The target is the protein component of ribonuclease P from Phytoplasma, part of the enzyme that trims precursor tRNAs. The site is a mostly helical surface of aromatic, aliphatic and charged side chains, bordered by loops and the N-terminus.

Target sequence: MKKKFIIKKDIDISNILKLKKSIGNPFFVLYYSKNKNQTHFKFALSIGKKYGKAYERNLIKRRLRMIIHEFHILIDFKISFVLVIKPKAKNLTFQQIKEDFFILLKKSNLII

The starting binder is an antibody Fv: VH: DVQLQESGPGLVKPSQSLSLTCTVTGYSSKSRAEWNWIRQFPGNKLEWMGYISSYGYISYNPSLKSRISITRDTSKNQFFLQLNSVTTEDTATYYCAIRIKRLFYWGQGTLVTVSA VL: DIVLTQSPTIMSVSPGEKVTLTCSASSSILEAFLYWYQQKPGSSPKVWIYSSSKLASGVPARFSGSGSGTSYSLTISSMEAEDAASYFCLQTFTAPYTFGGGTKLELK

Computed backbone of the complex, before any changes:
């Protein structure tokens, strides 16, 4: 994903988390906010060390960035989201991650 | 109304390159879309060839690998297909198609025959 | 690649009969990415059903779509002469996007 889609500032991430607009499941929690002045969506991935080793954390992040890239045209451009990755997500295949993430976006009305 | 029109040569010799243009009206090339090329062979089988997105991302069918190139000119609201090293097996009707959200809008198609 | 299998290749149906066309995927896909197309000779394919069950604009209410996972269907509640056409499924869940081989629906 191009850097313009990545939330850079910690304050912006914190503000999204504070809104408590979220939908979760055993694998992920999706926090989001809307900004009508945005021209493209923005995102951040959050993962704790309890998930696994550094290479395992990097693998799930790479997979999620690939998935977000594949769905990039479908995601509402007014949305900024933070996806929290839970330890159980380590048990998912790439296809299962992709399916589960899309379902979260749909339930959150973030698909256009 | 979104409308797409394919244009280009209808006859190409083997080993040469096939080049097609899709002209889009009723939708801005700066707006979010996938711009696809799809072909239909004799016998009606359909094959997705690839797309370029409004963000410049490219996805190609692996069956076409290094033979295919999809590009765009946003100033003219056009996008292009180039298929190199064609054979008679590339004879097909070629469609451009734009995906906006979850709906596809197709051109009328143009027949390209690859023959000596 | 996800292979979409449509069988039979040709189906003949009497006016007024219920028609069910099937599309089987080689691996699970999300129903939001499953399309059905109708194509008549001399015309480009037209999107008929999107997101597995949603009718495109202008599609008669006698059409419906259903399915999940690896199994999808298009149903016509009562066959009419204008419904004779070829029908293709398409998945856009995983690149490369892939089409089924199609079913030609004929009026008896």
């Amino acid at each position: 994903m191009k850097k313009k889609f990545i939330i850079k500032k910690d304050i912006d991430i914190s503000n999204i988390l504070k809104l408590k607009k979220s939908i979760g499941n055993p694998f992920f929690v999706l926090y989001y906010s809307k900004n009508k002045n945005q021209t493209h969506f923005k995102f951040a991935l959050s993962i704790g060390k309890k998930y696994g080793k550094a290479y395992e954390r990097n693998l799930i992040k790479r997979r999620l960035r690939m998935i977000i890239h594949e769905f990039h045209i479908l995601i509402d451009f007014k949305i900024s989201f933070v996806l929290v990755i839970k330890p159980k997500a380590k048990n998912l295949t790439f296809q299962q991650i992709k399916e589960d993430f899309f379902i979260l976006l749909k339930k959150s009305n973030l698909i256009i | 109304d979104v409308q797409l029109q394919e244009s280009g040569p209808g006859l190409v010799k083997p080993s040469q390159s096939l080049s097609l243009t899709c002209t889009v009206t009723g939708y801005s090339s700066k707006s979010r879309a996938e711009w696809n090329w799809i072909r239909q062979f004799p016998g009606n089988k359909l094959e997705w060839m690839g797309y370029i997105s409004s963000y410049g991302y490219i996805s190609y069918n692996p069956s076409l690998k290094s033979r295919i190139s999809i590009t765009r000119d946003t100033s003219k609201n056009q996008f292009f297909l180039q298929l190199n090293s064609v054979t008679t097996e590339d004879t097909a009707t070629y469609y451009c198609a734009i995906r906006i959200k979850r709906l596809f809008y197709w051109g009328q198609g143009t027949l390209v025959t690859v023959s000596a | 690649d996800i292979v979409l299998t449509q069988s039979p290749t040709i189906m003949s149906v009497s006016p007024g009969e219920k028609v069910t066309l099937t599309c089987s995927a080689s691996s699970s896909i999300l129903e939001a990415f499953l399309y059905w197309y109708q194509q008549k000779p001399g015309s480009s394919p037209k999107v008929w059903i999107y997101s597995s069950s949603k009718l495109a604009s202008g599609v008669p209410a006698r059409f419906s779509g259903s399915g999940s996972g690896t199994s999808y269907s298009l149903t016509i509640s009562s066959m009419e002469a204008e419904d004779a056409a070829s029908y293709f499924c398409l998945q856009t869940f995983t690149a490369p996007y892939t089409f089924g081989g199609g079913t030609k629906l004929e009026l008896k």

All structures, and all verdicts on whether a mutation helps, harms or preserves binding, are computed rather than measured. Binder residues are marked heavy or light and numbered sequentially along each chain; unmarked residues are the target's. Each mutant is made from and compared with the working design, the best so far.

Our model estimates that heavy Arg32→Val with light Phe93→Tyr boosts binding. In CDR-H1, valine gives up arginine's hydrogen bonds to the backbone of Ile73 and Ile75 but still rests against Ile73 and Phe77, a nonpolar pair that suits it. In CDR-L3, tyrosine keeps the Lys98 contacts and trades packing on Gln95 and Glu99 for a hydrogen bond to Gln95. Both mutations enter the working design.

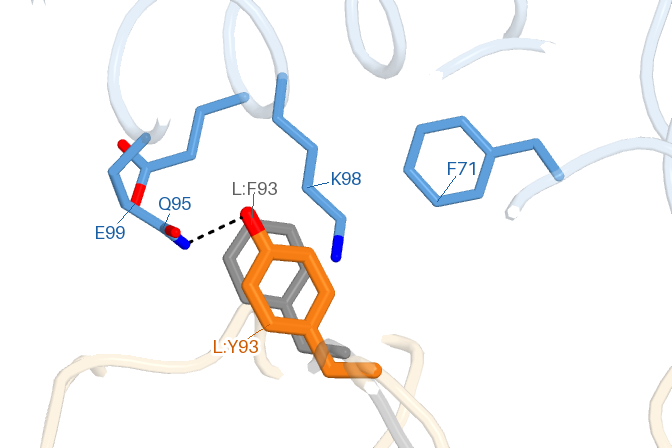
Light Phe93→Tyr beside Gln95, Lys98 and Glu99, with the old side chain gray, the new one orange and target residues blue. These views use one predicted model apiece and draw its polar contacts as dashes; only those that persist from model to model count as bonds in the text.

On this prediction, heavy Tyr57→Asn with light Phe33→Met would make binding weaker. In CDR-H2, asparagine hydrogen-bonds to His72 but no longer reaches Met1, Lys2 or Phe5. In CDR-L1, methionine keeps Phe71 and Phe102 but loses Leu74. The rings probably cover these patches better.

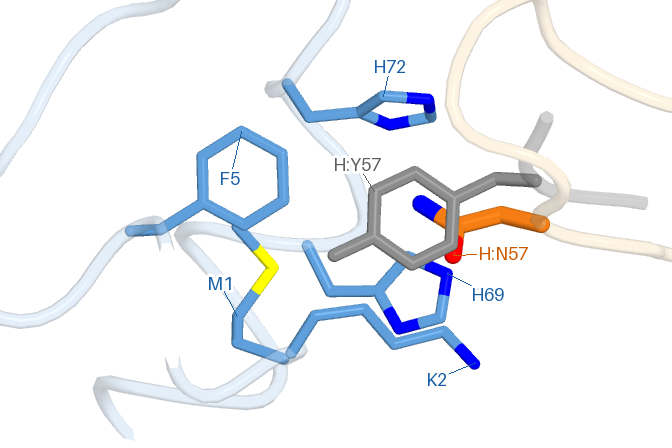
Heavy Tyr57→Asn with Met1, Lys2, Phe5, His69 and His72.

Compared with the working design, the mutant carrying heavy Ala33→Val and light Tyr93→Phe shows about the same predicted affinity. Heavy residue 33 only grazes Ile73 either way. Phenylalanine loses the hydrogen bond to Gln95, while the light Ser28 backbone regains one, so the tyrosine hydroxyl may matter little. Neither mutation is kept.

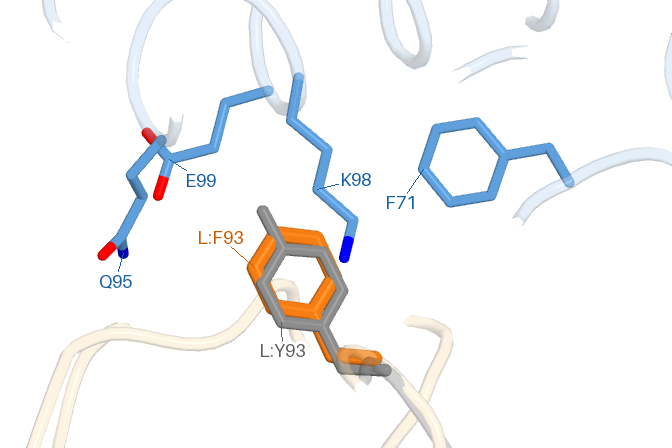
Light Tyr93→Phe with Phe71, Gln95, Lys98 and Glu99.

Predicted affinity for the heavy Tyr57→Phe, light Ala32→Phe mutant goes up. Heavy Phe57 loses a hydrogen bond to the Lys2 backbone but preserves the packing against Met1, Lys2, Phe5, His69 and His72. Light Phe32 reaches beyond alanine's contact with Phe102 to Leu74 and Ile111, and heavy Tyr55 picks up Phe41. Burying more nonpolar surface is a plausible cause. Both mutations join the working design.

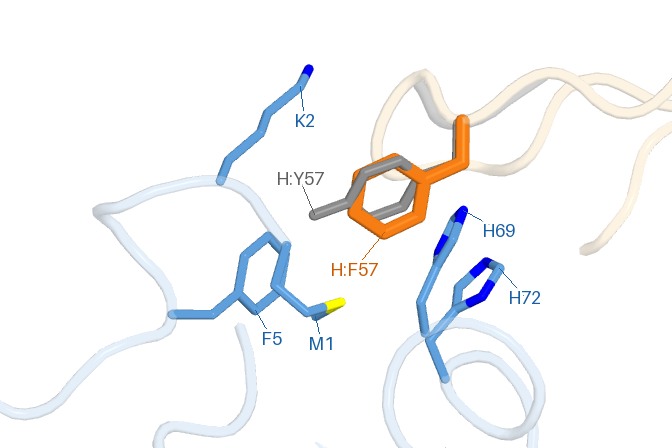
Heavy Tyr57→Phe with Met1, Lys2, Phe5, His69 and His72.

Our model estimates that heavy Tyr55→Asn with light Ser28→Gly diminishes binding. The tyrosine, in CDR-H2, lies against Phe5, His40, Phe41 and His72. Asparagine retains only Phe5, and heavy Phe57 loses Lys2. Light Ser28 only skims the target to begin with, so the missing ring is the likelier cause.

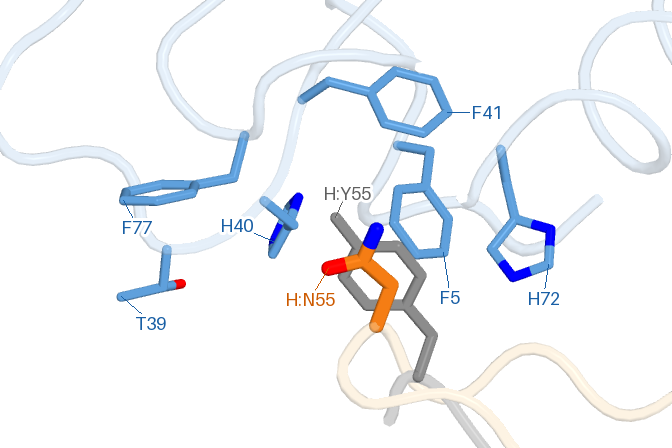
Heavy Tyr55→Asn among Phe5, His40, Phe41 and His72.

On this prediction, heavy Tyr51→Phe with heavy Tyr55→Ile would weaken binding. Phenylalanine still meets His72 and isoleucine keeps its predecessor's partners, although heavy Phe57 again loses Lys2. The contacts explain little here; a branched side chain may fit less well than a flat ring.

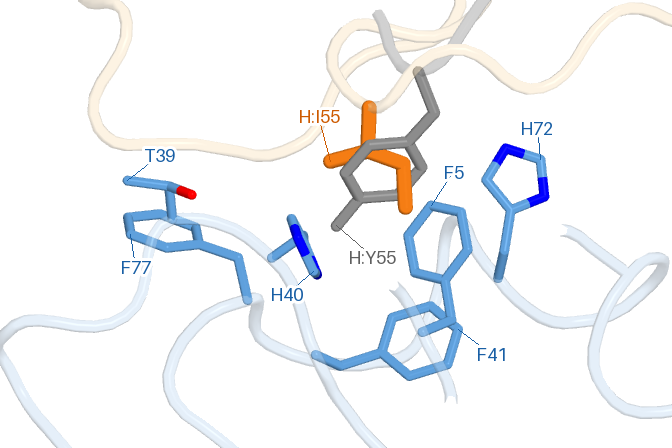
Heavy Tyr55→Ile among Phe5, His40, Phe41 and His72.

Against the working design, the mutant carrying light Leu30→Ile and light Phe33→Arg shows a large loss of predicted affinity. The leucine normally touches Glu99 and Phe102, and the phenylalanine sits among Phe71, Leu74 and Phe102. The mutant cannot be placed reliably on the target, so its contacts are unknown, but a charge in that hydrophobic patch would probably be costly.

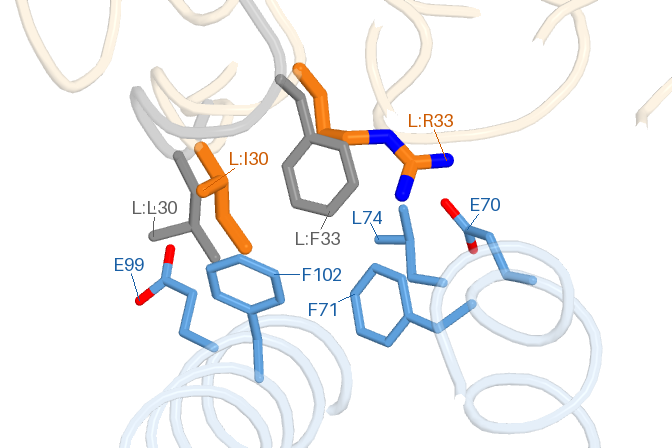
Light Phe33→Arg and light Leu30→Ile near Phe71, Leu74, Glu99 and Phe102.

Predicted affinity for the heavy Tyr55→Glu, heavy Phe57→Trp mutant goes down. Glutamate forms a salt bridge with Lys4, and its backbone hydrogen-bonds to Lys2, but it leaves His40, Phe41 and His72. Tryptophan finds no new partners, and heavy Val32 loses Phe77. The polar gains apparently do not repay the lost packing.

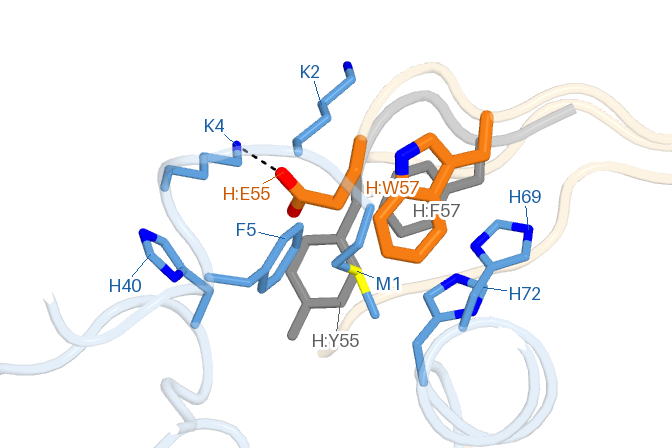
Heavy Phe57→Trp and heavy Tyr55→Glu near Lys2, Lys4, Phe5 and His72.

Our model estimates that heavy Ser53→Arg with heavy Tyr55→Asn reduces binding. Arginine replaces serine's hydrogen bond to His72 with bonds to the backbone of His69 and Glu70, and asparagine bonds to Lys2, His69 and His72. However, packing on His40, Phe41, Phe77 and Met1 is lost. Polar groups must shed water to pair up, which may be why the added bonds fall short.

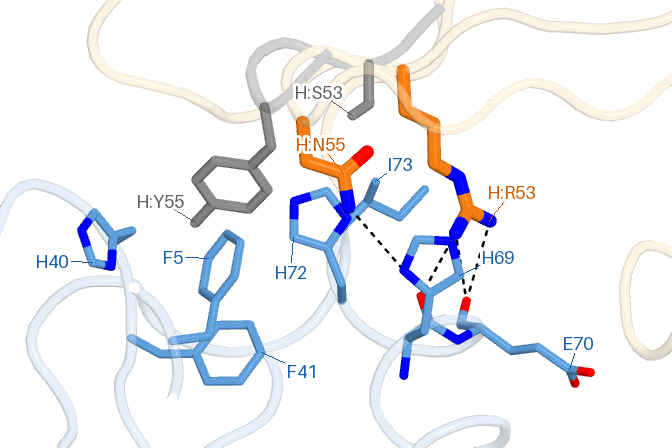
Heavy Tyr55→Asn and heavy Ser53→Arg near Phe5, His69, Glu70 and His72.

On this prediction, heavy Tyr55→Ala with light Tyr93→Gln would make binding much weaker. Alanine packs only against Phe5, though its backbone bonds to Lys4. Light Tyr93, which in the current working design lies against Phe71 and Lys98, gives way to a glutamine that hardly reaches either. Both chains lose a ring's contacts at once, which may account for the size of the drop.

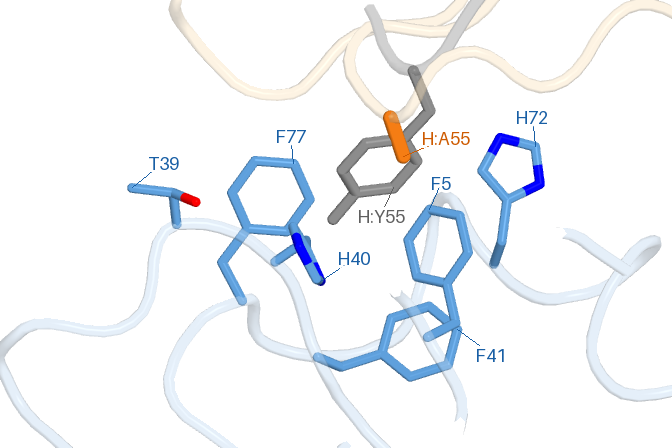
Heavy Tyr55→Ala among Phe5, His40, Phe41 and His72.

Compared with the working design, the mutant carrying heavy Tyr55→Ile and heavy Phe57→Gln shows a large loss of modelled affinity. Isoleucine this time misses His40 and Phe41. Glutamine hydrogen-bonds to His69 but lets go of Met1, Lys2 and Phe5. Without either ring, CDR-H2 seems to cover too little of this region.

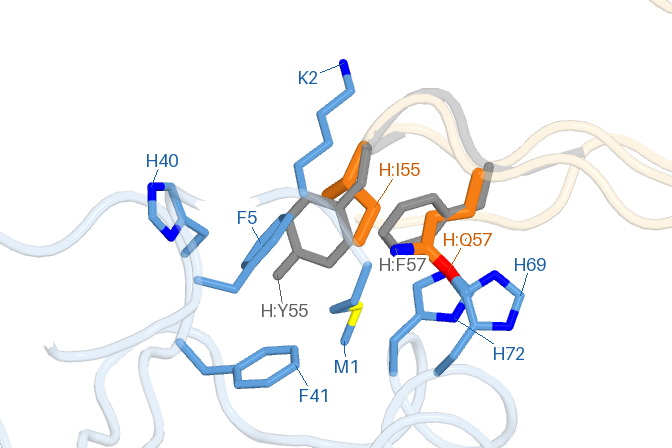
Heavy Tyr55→Ile and heavy Phe57→Gln near Met1, Phe5, Phe41, His69 and His72.

Predicted affinity for the light Phe33→His, light Tyr93→Val mutant falls sharply. No dependable arrangement of the complex emerges, so new contacts cannot be read. Both original rings touch Phe71, and a more polar histidine and a short valine are probably poor substitutes there.

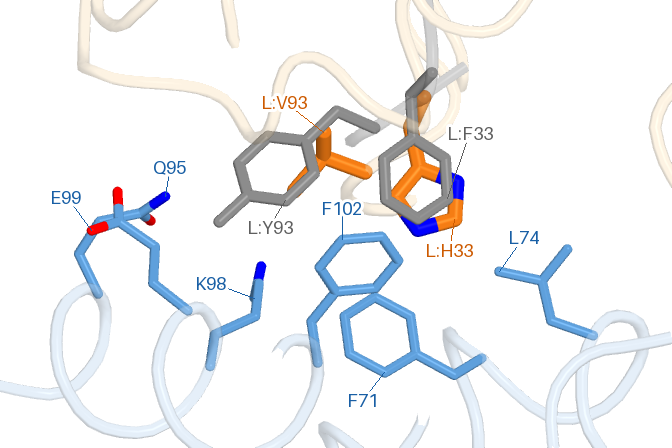
Light Tyr93→Val and light Phe33→His near Phe71, Leu74, Lys98 and Phe102.

Our model estimates that heavy Tyr51→Phe with light Phe33→Thr greatly diminishes binding. Heavy residue 51 stays against His72, whereas threonine keeps no stable hold on Phe71, Leu74 or Phe102. The vacated hydrophobic patch is the likelier explanation.

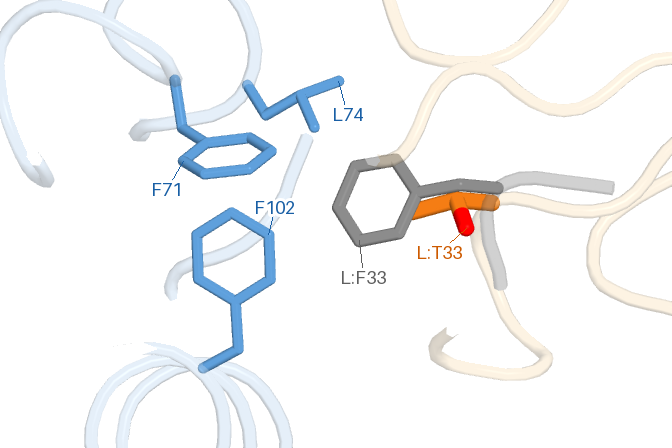
Light Phe33→Thr with Phe71, Leu74 and Phe102.

On this prediction, heavy Ser29→Lys with heavy Lys30→Thr would leave binding about the same. Before and after, heavy residue 29 has no lasting target contact and heavy residue 30 only brushes Phe77, so this stretch of CDR-H1 appears peripheral. The working design is unchanged.

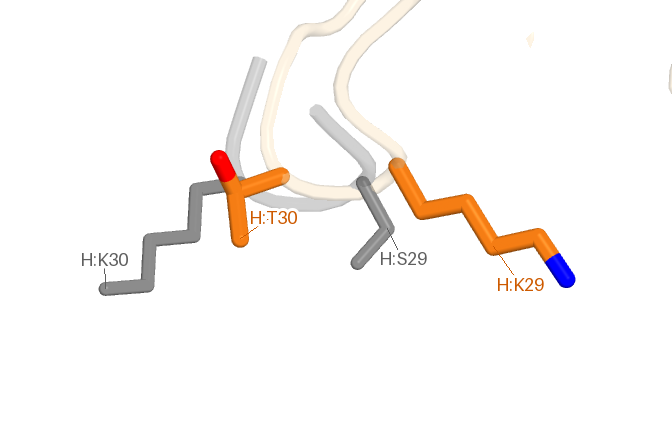
Heavy Lys30→Thr and heavy Ser29→Lys, with no target residue near enough to draw.

Against the working design, the mutant carrying heavy Glu34→Tyr and heavy Lys101→Leu shows a loss of predicted affinity. Tyrosine adds His72 to glutamate's contact with Ile73, and leucine in CDR-H3 keeps Ile112. Meanwhile heavy Tyr51 loses His72 and light Phe32 loses Ile111. The new ring may simply displace a neighbor.

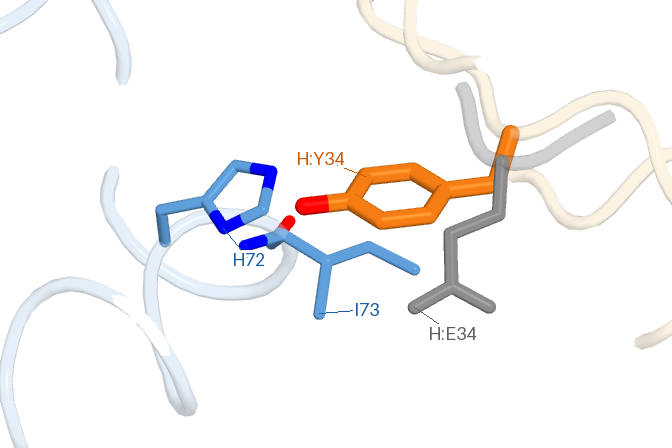
Heavy Glu34→Tyr beside His72 and Ile73.

Predicted affinity for the heavy Phe57→Tyr, light Phe33→Ala mutant drops steeply. Tyrosine restores the hydrogen bond to the Lys2 backbone, but alanine falls short of Phe71, Leu74 and Phe102. Heavy Tyr55 also loses Phe41, and light Phe32 loses Ile111. Since earlier working designs carry heavy Tyr57, suspicion falls mainly on the alanine.

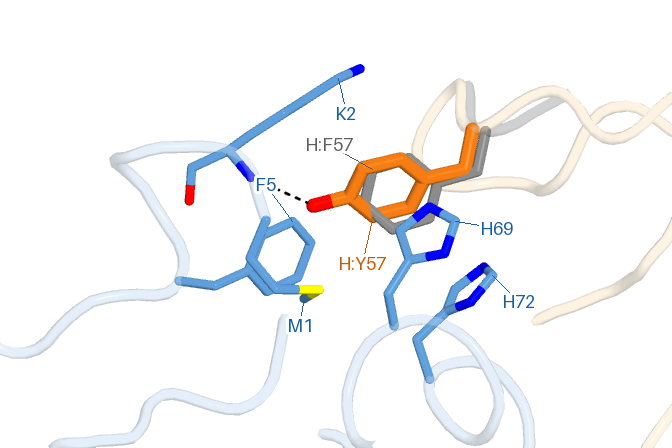
Heavy Phe57→Tyr with Met1, Lys2, Phe5, His69 and His72.

Our model estimates that heavy Glu34→Phe with light Tyr93→Leu greatly reduces binding. Like tyrosine at that position, phenylalanine reaches His72 while heavy Tyr51 loses it, and now the heavy Ser53 hydrogen bond goes too. Leucine leaves Phe71 and scarcely meets Lys98. Crowding on one side and lost packing on the other may both contribute.

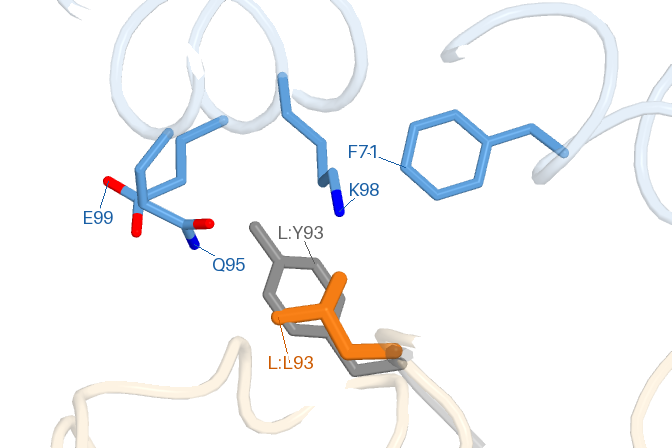
Light Tyr93→Leu with Phe71, Gln95, Lys98 and Glu99.

The best design overall carries heavy Arg32→Val, heavy Tyr57→Phe, light Ala32→Phe and light Phe93→Tyr. It is predicted to bind far better than the start, with moderate confidence in the modelled interface.

Final sequences: VH: DVQLQESGPGLVKPSQSLSLTCTVTGYSSKSVAEWNWIRQFPGNKLEWMGYISSYGFISYNPSLKSRISITRDTSKNQFFLQLNSVTTEDTATYYCAIRIKRLFYWGQGTLVTVSA VL: DIVLTQSPTIMSVSPGEKVTLTCSASSSILEFFLYWYQQKPGSSPKVWIYSSSKLASGVPARFSGSGSGTSYSLTISSMEAEDAASYFCLQTYTAPYTFGGGTKLELK

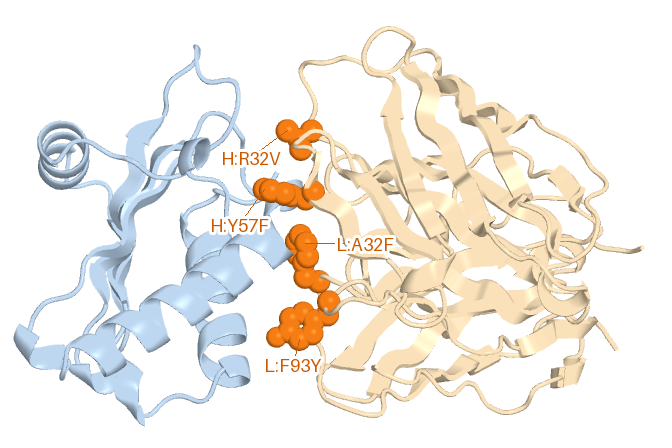
The final complex, with the target pale blue, the binder pale orange and side chains that differ from the start as orange spheres.

The predictions favor aromatic packing on two parts of this target, although mutations come in pairs and each position's role is an inference. On the patch formed by Phe71, Leu74, Phe102 and Ile111, they favor phenylalanine at light 32 and light 33, with tyrosine or phenylalanine at light 93 against nearby Lys98. Around Phe5 and His72, they favor tyrosine at heavy 55 and phenylalanine at heavy 57. A compact, nonpolar valine at heavy 32 suits Ile73 and Phe77, while heavy Tyr51 and a small, hydrogen-bonding heavy Ser53 hold His72.

Every mutant that replaces light Phe33 or heavy Tyr55 is predicted to bind more weakly. The predictions also argue against non-aromatic side chains at heavy 57 or light 93, bulky rings at heavy 34, and giving up ring packing for extra hydrogen bonds or a salt bridge.